# Binding a helical patch on a Sphingomonadales permease

A glutamine, with an amide able to both donate and accept hydrogen bonds, stands near the start of a helix in a permease from Sphingomonadales. Alanines, threonines, a valine and several basic residues surround it. This patch was the site for a 93-residue minibinder.

Target sequence: MRALALSLILLATASCGQQPGSASASLPLQGRVTDEAGLLSTQQKAAITARLVDLERTKGYQFAVVTVNSLKGQDIADYTRDLGNSWGIGRKNINDGVILLVAPNERRVRIGVGKGLEQTLTDEKAAGIIQTEITPRFASGDMPGGISAGVGAVITALNPAKVHLASHVGHSQTGPAHGVAAPELQAASR

Starting binder: MKLEELKKKVKEYKGILKKVKDPGKIKKVDKNLVEETDLSEDYPDLKMLVIKDKDGKEVAVAFSAKINGKEKLYLASVNEDNDVELKEIEWED

Predicted starting complex, target first:
């Protein structure tokens, strides 16, 4: 309590208008994929971007992928929330934003989910995606593969009807129309 | 595909494009200095190309597509007005 009075002296030094050490506020947005840590090639960023664009077009959800060099001592959940708010991820009154944040040097990953999506992508499901799709690939040294797999799993959770339809088509013996049109058209083009 | 469709598709990738002050200086591309990525099942001839310098540094992004039946190559960049530009370029002989 009285440490707050001593903090007033420190607050006077922080009168430059920003909280020192808030690294999330200084990281500029670089589109749907911001790869500060350099984990992704341009091709990998483009492939992920294509999927994030498609999700926004089909469902309206804004999904960003972020890699950072350091959390600068912040808790990853706080860092991710502050970054999403600073960048304005998600529609303002709908809160339908998602952030996959990777801090490779701290060996941390988080899926931050806006309030509008908490029942669609629950904490349990987000943690399950990290545990099954992301962490094992990171542990094997495949960080781009872990990010890509995590993106795919989040998209599936946010748009399950699209994935279900694709599996159903492949299962439902529409194969003659699907298989005949696709393979024969490609063979005929060659 | 049509060039207008290519322009719309490329705008979706604006965030990975480079700001190029003088895109007219990039007229030809050495095939040995690019990496290709397929972007769309709807346009199987549409490819993104990452152009690298001799040291392996990524310096530009291009797109290859069939435009009205002819394979064309376009440098994709962001201009000073933050708009996407496409400029036709050629493979180096």
């Amino acid at each position: 309590m009285r440490a707050l009075a001593l903090s007033l002296i420190l607050l006077a030094t922080a009168s430059c208008g920003q909280q020192p050490g808030s690294a999330s506020a200084s990281l500029p947005l670089q589109g749907r994929v911001t790869d500060e840590a350099g984990l992704l090639s341009t091709q990998q960023k483009a492939a992920i971007t294509a999927r994030l664009v498609d999700l926004e077009r089909t469902k309206g959800y804004q999904f960003a992928v972020v890699t950072v060099n350091s959390l600068k001592g912040q808790d990853i959940a706080d860092y991710t929330r502050d970054l999403g708010n600073s960048w304005g991820i998600g529609r303002k009154n709908i809160n339908d934003g998602v952030i996959l944040l990777v801090a490779p040097n701290e060996r941390r990953v988080r899926i931050g989910v806006g309030k509008g999506l908490e029942q669609t992508l629950t904490d349990e499901k987000a943690a399950g995606i990290i545990q099954t799709e992301i962490t094992p690939r990171f542990a094997s040294g495949d960080m781009p593969g872990g990010i890509s797999a995590g993106v795919g799993a989040v998209i599936t959770a946010l748009n399950p009807a699209k994935v279900h339809l694709a599996s159903h088509v492949g299962h439902s013996q529409t194969g003659p129309a699907h298989g005949v049109a696709a393979p024969e058209l490609q063979a005929a083009s060659r | 595909m049509k060039l207008e469709e290519l322009k719309k598709k490329v705008k979706e990738y604006k965030g990975i494009l480079k700001k190029v002050k003088d895109p007219g200086k990039i007229k030809k591309v050495d095939k040995n200095l690019v990496e290709e990525t397929d972007l769309s099942e709807d346009y199987p001839d549409l490819k993104m190309l990452v152009i690298k310098d001799k040291d392996g540094k990524e310096v530009a992004v291009a797109f290859s597509a069939k435009i009205n039946g002819k394979e064309k190559l376009y440098l994709a960049s962001v201009n000073e007005d933050n708009d996407v530009e496409l400029k036709e370029i050629e493979w180096e002989d």

All structures and outcomes here were computed, and none was measured. Each variant was built on the baseline, the best design up to that point, and compared with it. Edits always refer to the binder.

## 1. Glu12→Arg

Grafting Glu12→Arg onto the baseline greatly loosened its predicted grip. Glu12, in the binder's first helix, had packed against target Val53, whereas the arginine variant had no reliable pose. The site includes Arg32 and Arg57, so repulsion from the new positive charge is a plausible cause. The edit was dropped.

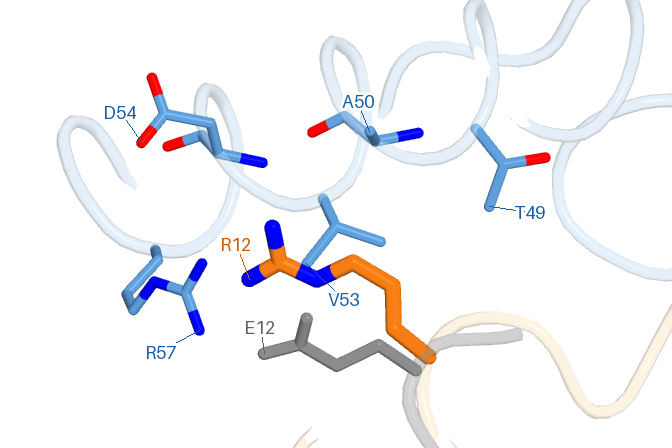
Glu12→Arg laid onto the earlier pose near target Val53, Asp54 and Arg57, with the old side chain gray, the new one orange and target residues blue. Throughout, dashed lines are the polar contacts of just the one model drawn; the text counts only contacts that most of the models share.

## 2. Tyr13→Met

For Tyr13→Met, the model expected binding to fall. The tyrosine had reached from the first helix to lie across target Ala46, Thr49 and Ala50. With methionine, the binder could not be placed with confidence. Such small target residues offer a shallow surface, which a broad ring probably covers better than a flexible chain. Tyrosine stayed.

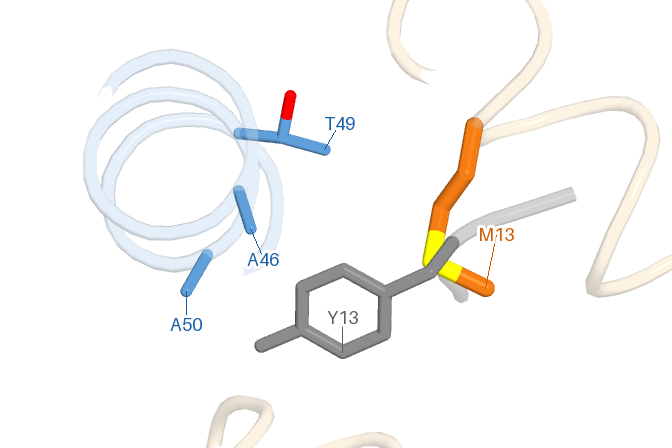
Tyr13→Met beside target Ala46, Thr49 and Ala50.

## 3. Ile16→Val

Ile16→Val likely made the design a tighter binder, and it became the baseline. Further along the same helix, isoleucine had packed against target Thr42, Lys45 and Ala46. Valine, also branched and nonpolar but one carbon smaller, kept Lys45 and Ala46 and gave up Thr42. That loss does not itself explain the improvement.

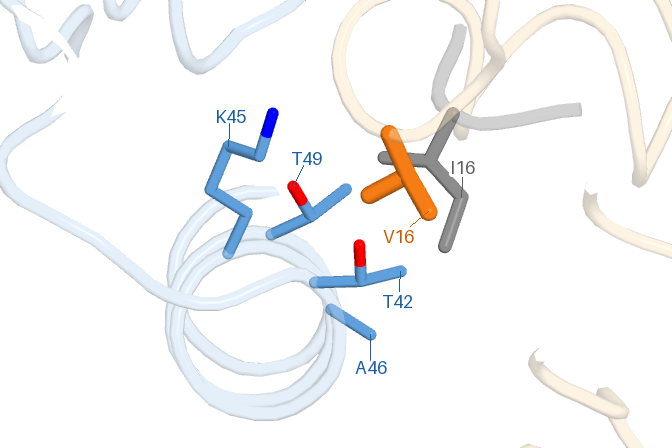
Ile16→Val with target Thr42, Lys45, Ala46 and Thr49.

## 4. Lys14→Tyr

Lys14→Tyr lowered the predicted affinity and was not kept. From the first helix, the lysine had grazed the target's Leu29, Gln30 and Gly31, while tyrosine found no lasting contact. The pose shifted, and binder Glu35 gained packing against target Gln43. The rigid ring apparently offered this edge of the site nothing useful.

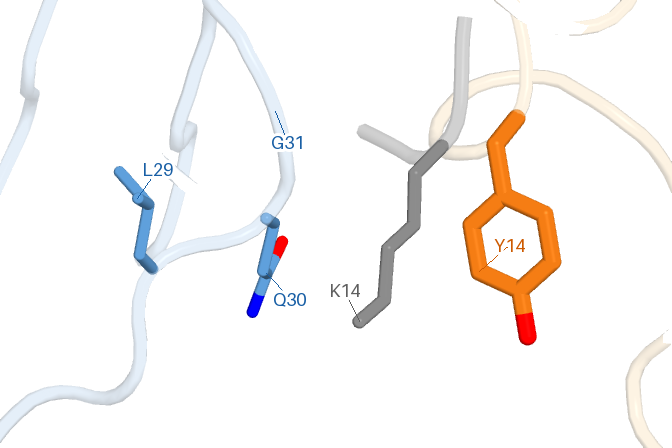
Lys14→Tyr near target Leu29, Gln30 and Gly31.

## 5. Glu35→Tyr

Introducing Glu35→Tyr sharply weakened the modelled hold on the target. Glu35, on the binder's first strand, had hydrogen-bonded to target Gln43, a natural pairing of carboxylate and amide. The tyrosine variant gave no dependable pose, perhaps because the bulky ring could not reproduce that pairing. Glutamate was retained.

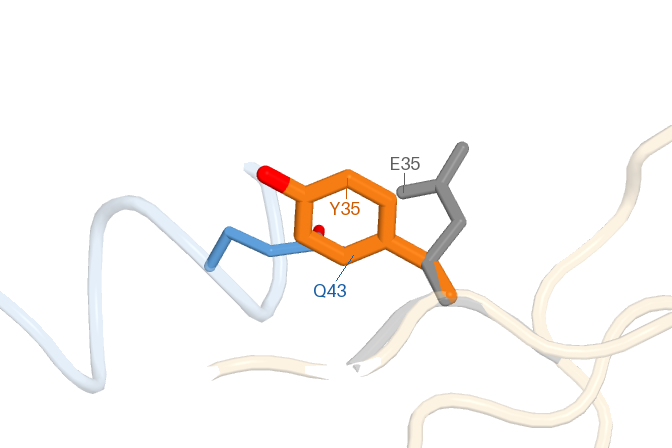
Glu35→Tyr laid onto the earlier pose beside target Gln43.

## 6. Met48→Ala

With Met48→Ala, binding was expected to decline. The methionine had extended from the second strand to pack against target Thr42 and Ala46, but alanine only brushed Ala46. Cutting the side chain to a methyl group probably left a gap between the proteins. The baseline stood.

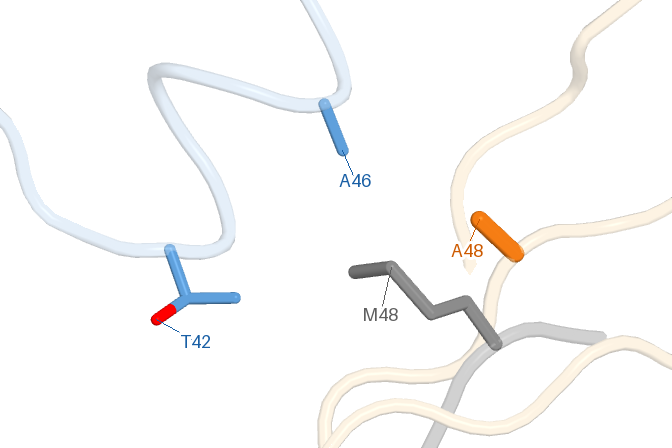
Met48→Ala facing target Thr42 and Ala46.

## 7. Lys18→Glu

Lys18→Glu likely produced a looser binder and was discarded. Lys18, late in the first helix, had hydrogen-bonded to target Thr42 while sitting near the similarly charged Lys45. Glutamate removed that like-charge pairing but made no stable contact of its own.

The pose moved. Binder Glu36 gained a backbone hydrogen bond to target Gln43 and binder Thr37 packed against Ala47, while binder Glu35 lost its bond to Gln43. The lost hydrogen bonds may have outweighed any electrostatic relief.

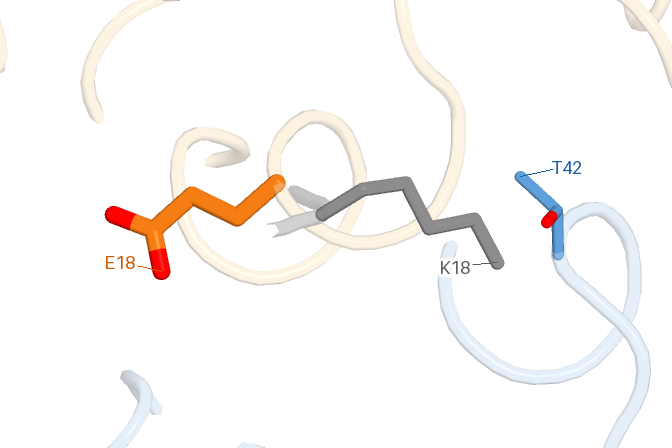
Lys18→Glu near target Thr42.

## 8. Thr37→Gln

Thr37→Gln raised the predicted affinity substantially and was carried forward. The short threonine on the first strand had scarcely reached target Gln43. Glutamine packed against that residue and hydrogen-bonded to its backbone, suggesting that extra length had brought a polar group within range.

Elsewhere, binder Glu12 gained packing against target Arg32, and binder Asp42 came near the like charge of target Asp54.

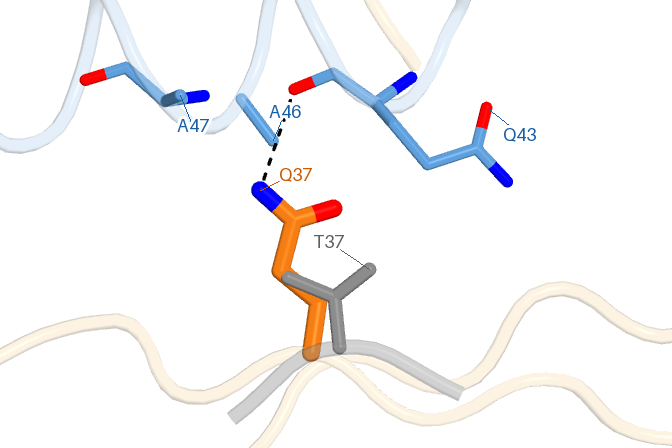
Thr37→Gln with target Gln43, Ala46 and Ala47.

## 9. Glu35→Asn

Grafting Glu35→Asn onto the new baseline loosened its computed grip, so the edit was rejected. The shorter, neutral asparagine made only glancing contact with target Gln43, where glutamate had formed a hydrogen bond.

Binder Glu36 gained a backbone hydrogen bond to Gln43, and binder Gln37 and Val50 gained packing on Ala47 and Gln43, respectively. However, binder Glu12 lost its salt bridge and backbone bond to target Arg32, and binder Tyr13 left Ala46. Together with the tyrosine result, this suggested that position 35 suited glutamate's combination of reach and charge.

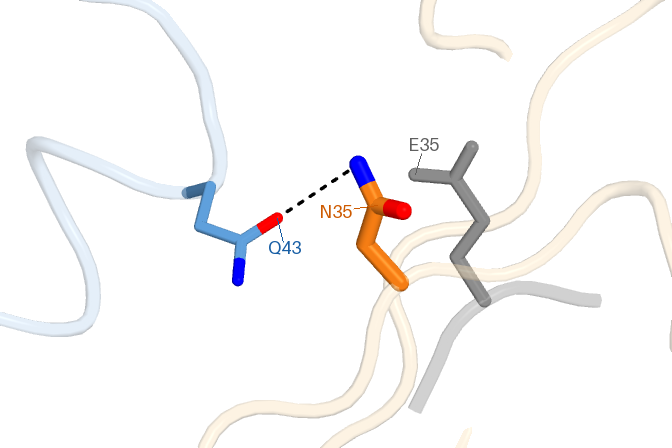
Glu35→Asn beside target Gln43.

## 10. Lys9→Phe

For Lys9→Phe, the model expected binding to hold about level. Both side chains, in the first helix, merely skimmed target Val53. The position seemed too peripheral for a hydrophobic ring to bury useful surface, and the baseline kept its lysine.

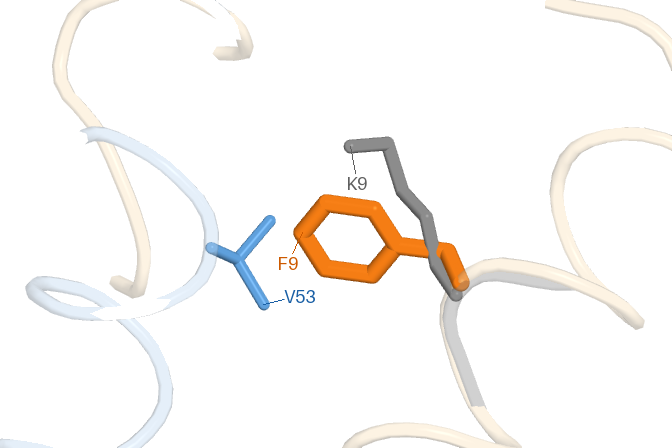
Lys9→Phe near target Val53.

## 11. Tyr13→Phe

Tyr13→Phe likely made the binder looser and was set aside. Phenylalanine covered the same target residues as tyrosine: Ala46, Thr49 and Ala50. Binder Tyr43 gained packing on Ala50, and binder Asn82 a hydrogen bond to target Gln30. Meanwhile, binder Glu12 lost its backbone bond and packing with target Arg32, and binder Asp42 its packing with Arg57.

A ring alone was evidently not enough, although the local contacts did not reveal what the hydroxyl contributed.

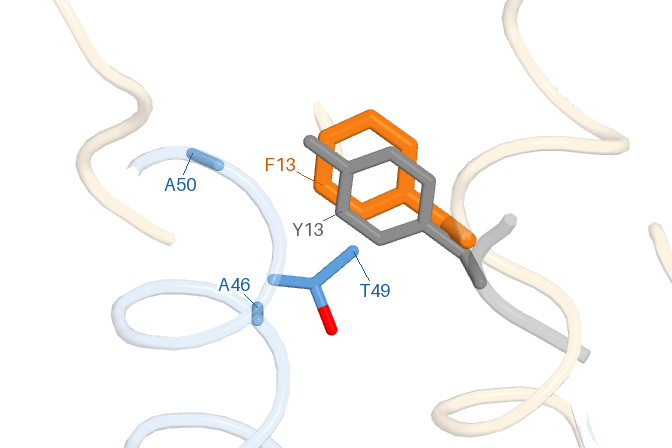
Tyr13→Phe against target Ala46, Thr49 and Ala50.

## 12. Lys19→Asn/Val20→Phe/Val29→Ile

Lys19→Asn/Val20→Phe/Val29→Ile lowered the predicted affinity steeply, and none of these edits was kept. The original residues had all lacked persistent target contacts. Asn19, at the end of the first helix, now grazed target Lys45, and Phe20, in the following loop, packed against Thr42. Ile29, also in a loop, still made no lasting contact.

Binder Glu35 gained packing and Glu36 a backbone hydrogen bond with target Gln43. Binder Glu12 lost its backbone bond and packing with Arg32, and binder Lys14 its packing with Gln30. The decline could not be assigned to any one edit.

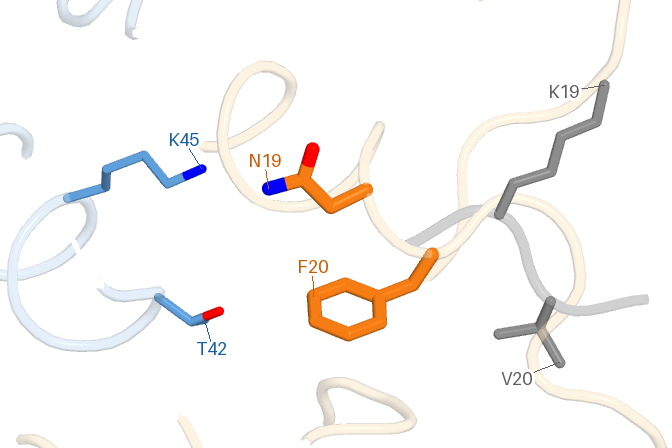
Val20→Phe and Lys19→Asn near target Thr42 and Lys45, with the old binder laid onto the new pose.

## 13. Glu12→Asp/Lys14→Glu/Glu58→Asp

Adding Glu12→Asp/Lys14→Glu/Glu58→Asp weakened the modelled grip, and the baseline remained. Asp12 preserved the salt bridge to target Arg32 and the packing on Val53, but lost the backbone bond and packing with Arg32. Glu14 only brushed target Gln30 and Gly31, where lysine had packed on Gln30. In a binder loop, Asp58 maintained the hydrogen bond to target Thr42.

Binder Val50 gained packing on target Gln43, while binder Gln37 lost its bond to that residue's backbone. The shorter acids thus kept their polar partners, but the combination may have seated the binder less well.

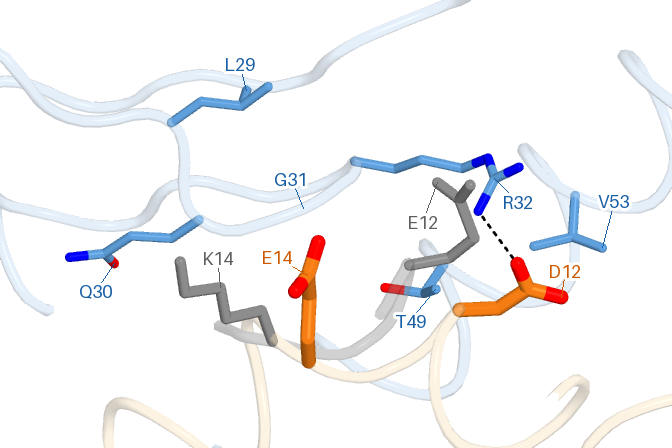
Glu12→Asp and Lys14→Glu with target Gln30, Gly31, Arg32 and Val53.

## 14. Tyr13→Trp/Lys14→Asn/Val16→Ile

For Tyr13→Trp/Lys14→Asn/Val16→Ile, the model expected binding to fall markedly, and the variant was abandoned. In the baseline's first helix, Tyr13 had covered target Ala46, Thr49 and Ala50, Lys14 had packed on Gln30, and Val16 on Lys45 and Ala46. No trustworthy pose emerged after the edits. Tryptophan may have been too large, but its effect was not isolated.

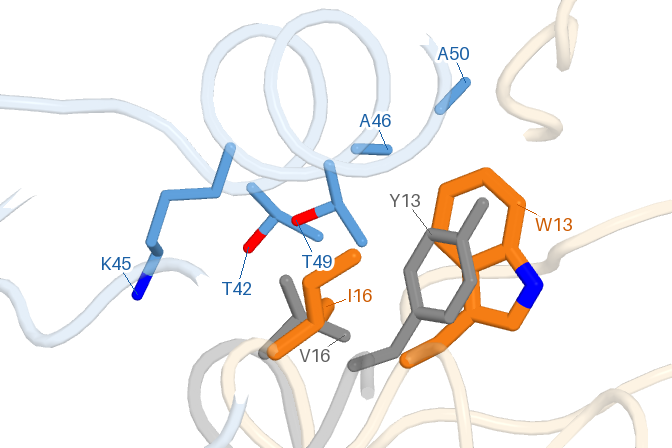
Tyr13→Trp and Val16→Ile with target Lys45, Ala46, Thr49 and Ala50.

## 15. Val16→Ile/Val20→Phe/Asp38→Pro

Val16→Ile/Val20→Phe/Asp38→Pro likely made a tighter binder, which became the baseline. The restored Ile16 packed on target Lys45 and Ala46, as valine had. Phe20 lightly touched Thr42, where valine had made no steady contact. Position 38, on the first strand, had no stable target contact as either aspartate or proline.

The pose shifted. Binder Glu36 gained a backbone hydrogen bond to target Gln43, binder Gln37 packed on Ala46, and binder Lys19 approached the like-charged Lys45. Binder Glu12 lost its backbone bond and packing with target Arg32, and binder Lys14 its packing with Gln30.

Proline restricts the backbone and might have repositioned the strand, but no edit could be credited alone. Ile16 and Phe20 had each appeared in poorer variants, so their value may depend on context.

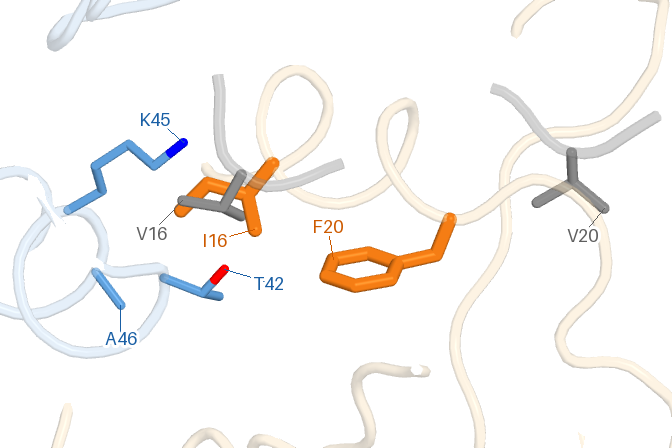
Val16→Ile and Val20→Phe with target Thr42, Lys45 and Ala46.

## The resulting design

The best design differed from the start by Val20→Phe/Thr37→Gln/Asp38→Pro. It was predicted to bind far better, with a confidently modelled interface.

Final binder: MKLEELKKKVKEYKGILKKFKDPGKIKKVDKNLVEEQPLSEDYPDLKMLVIKDKDGKEVAVAFSAKINGKEKLYLASVNEDNDVELKEIEWED

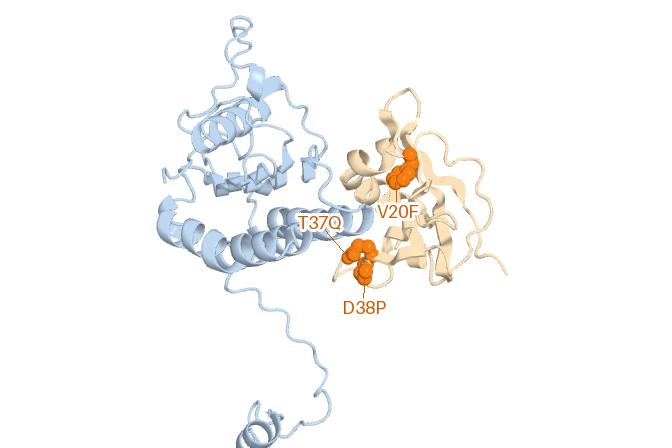
The final complex, with the target pale blue, the binder pale orange and side chains that differ from the start as orange spheres.

## What the target asks of a binder

The predictions favor nonpolar cover over the target's helix, centered on Ala46. Binder position 13 did best with tyrosine, position 16 accepted valine or isoleucine, and position 48 preferred methionine to alanine. In the final model, binder Leu39 also packed on Ala46, and Val50 on Thr42 and Gln43.

Around target Gln43, they favor long polar side chains: glutamate at binder position 35 and glutamine at 37, the largest single-edit gain. Both ended up packing on Gln43, while the backbone hydrogen bond came from binder Glu36. Acids suited the margins, where binder Glu12 and Asp42 formed salt bridges with target Arg32 and Arg57, and binder Glu58 hydrogen-bonded to Thr42.

The predictions argue against a positive charge at binder position 12, replacing Tyr13 or Glu35, and trimming Met48. They also disfavor tyrosine at 14 and glutamate at 18, even though the latter removed an apparent charge conflict.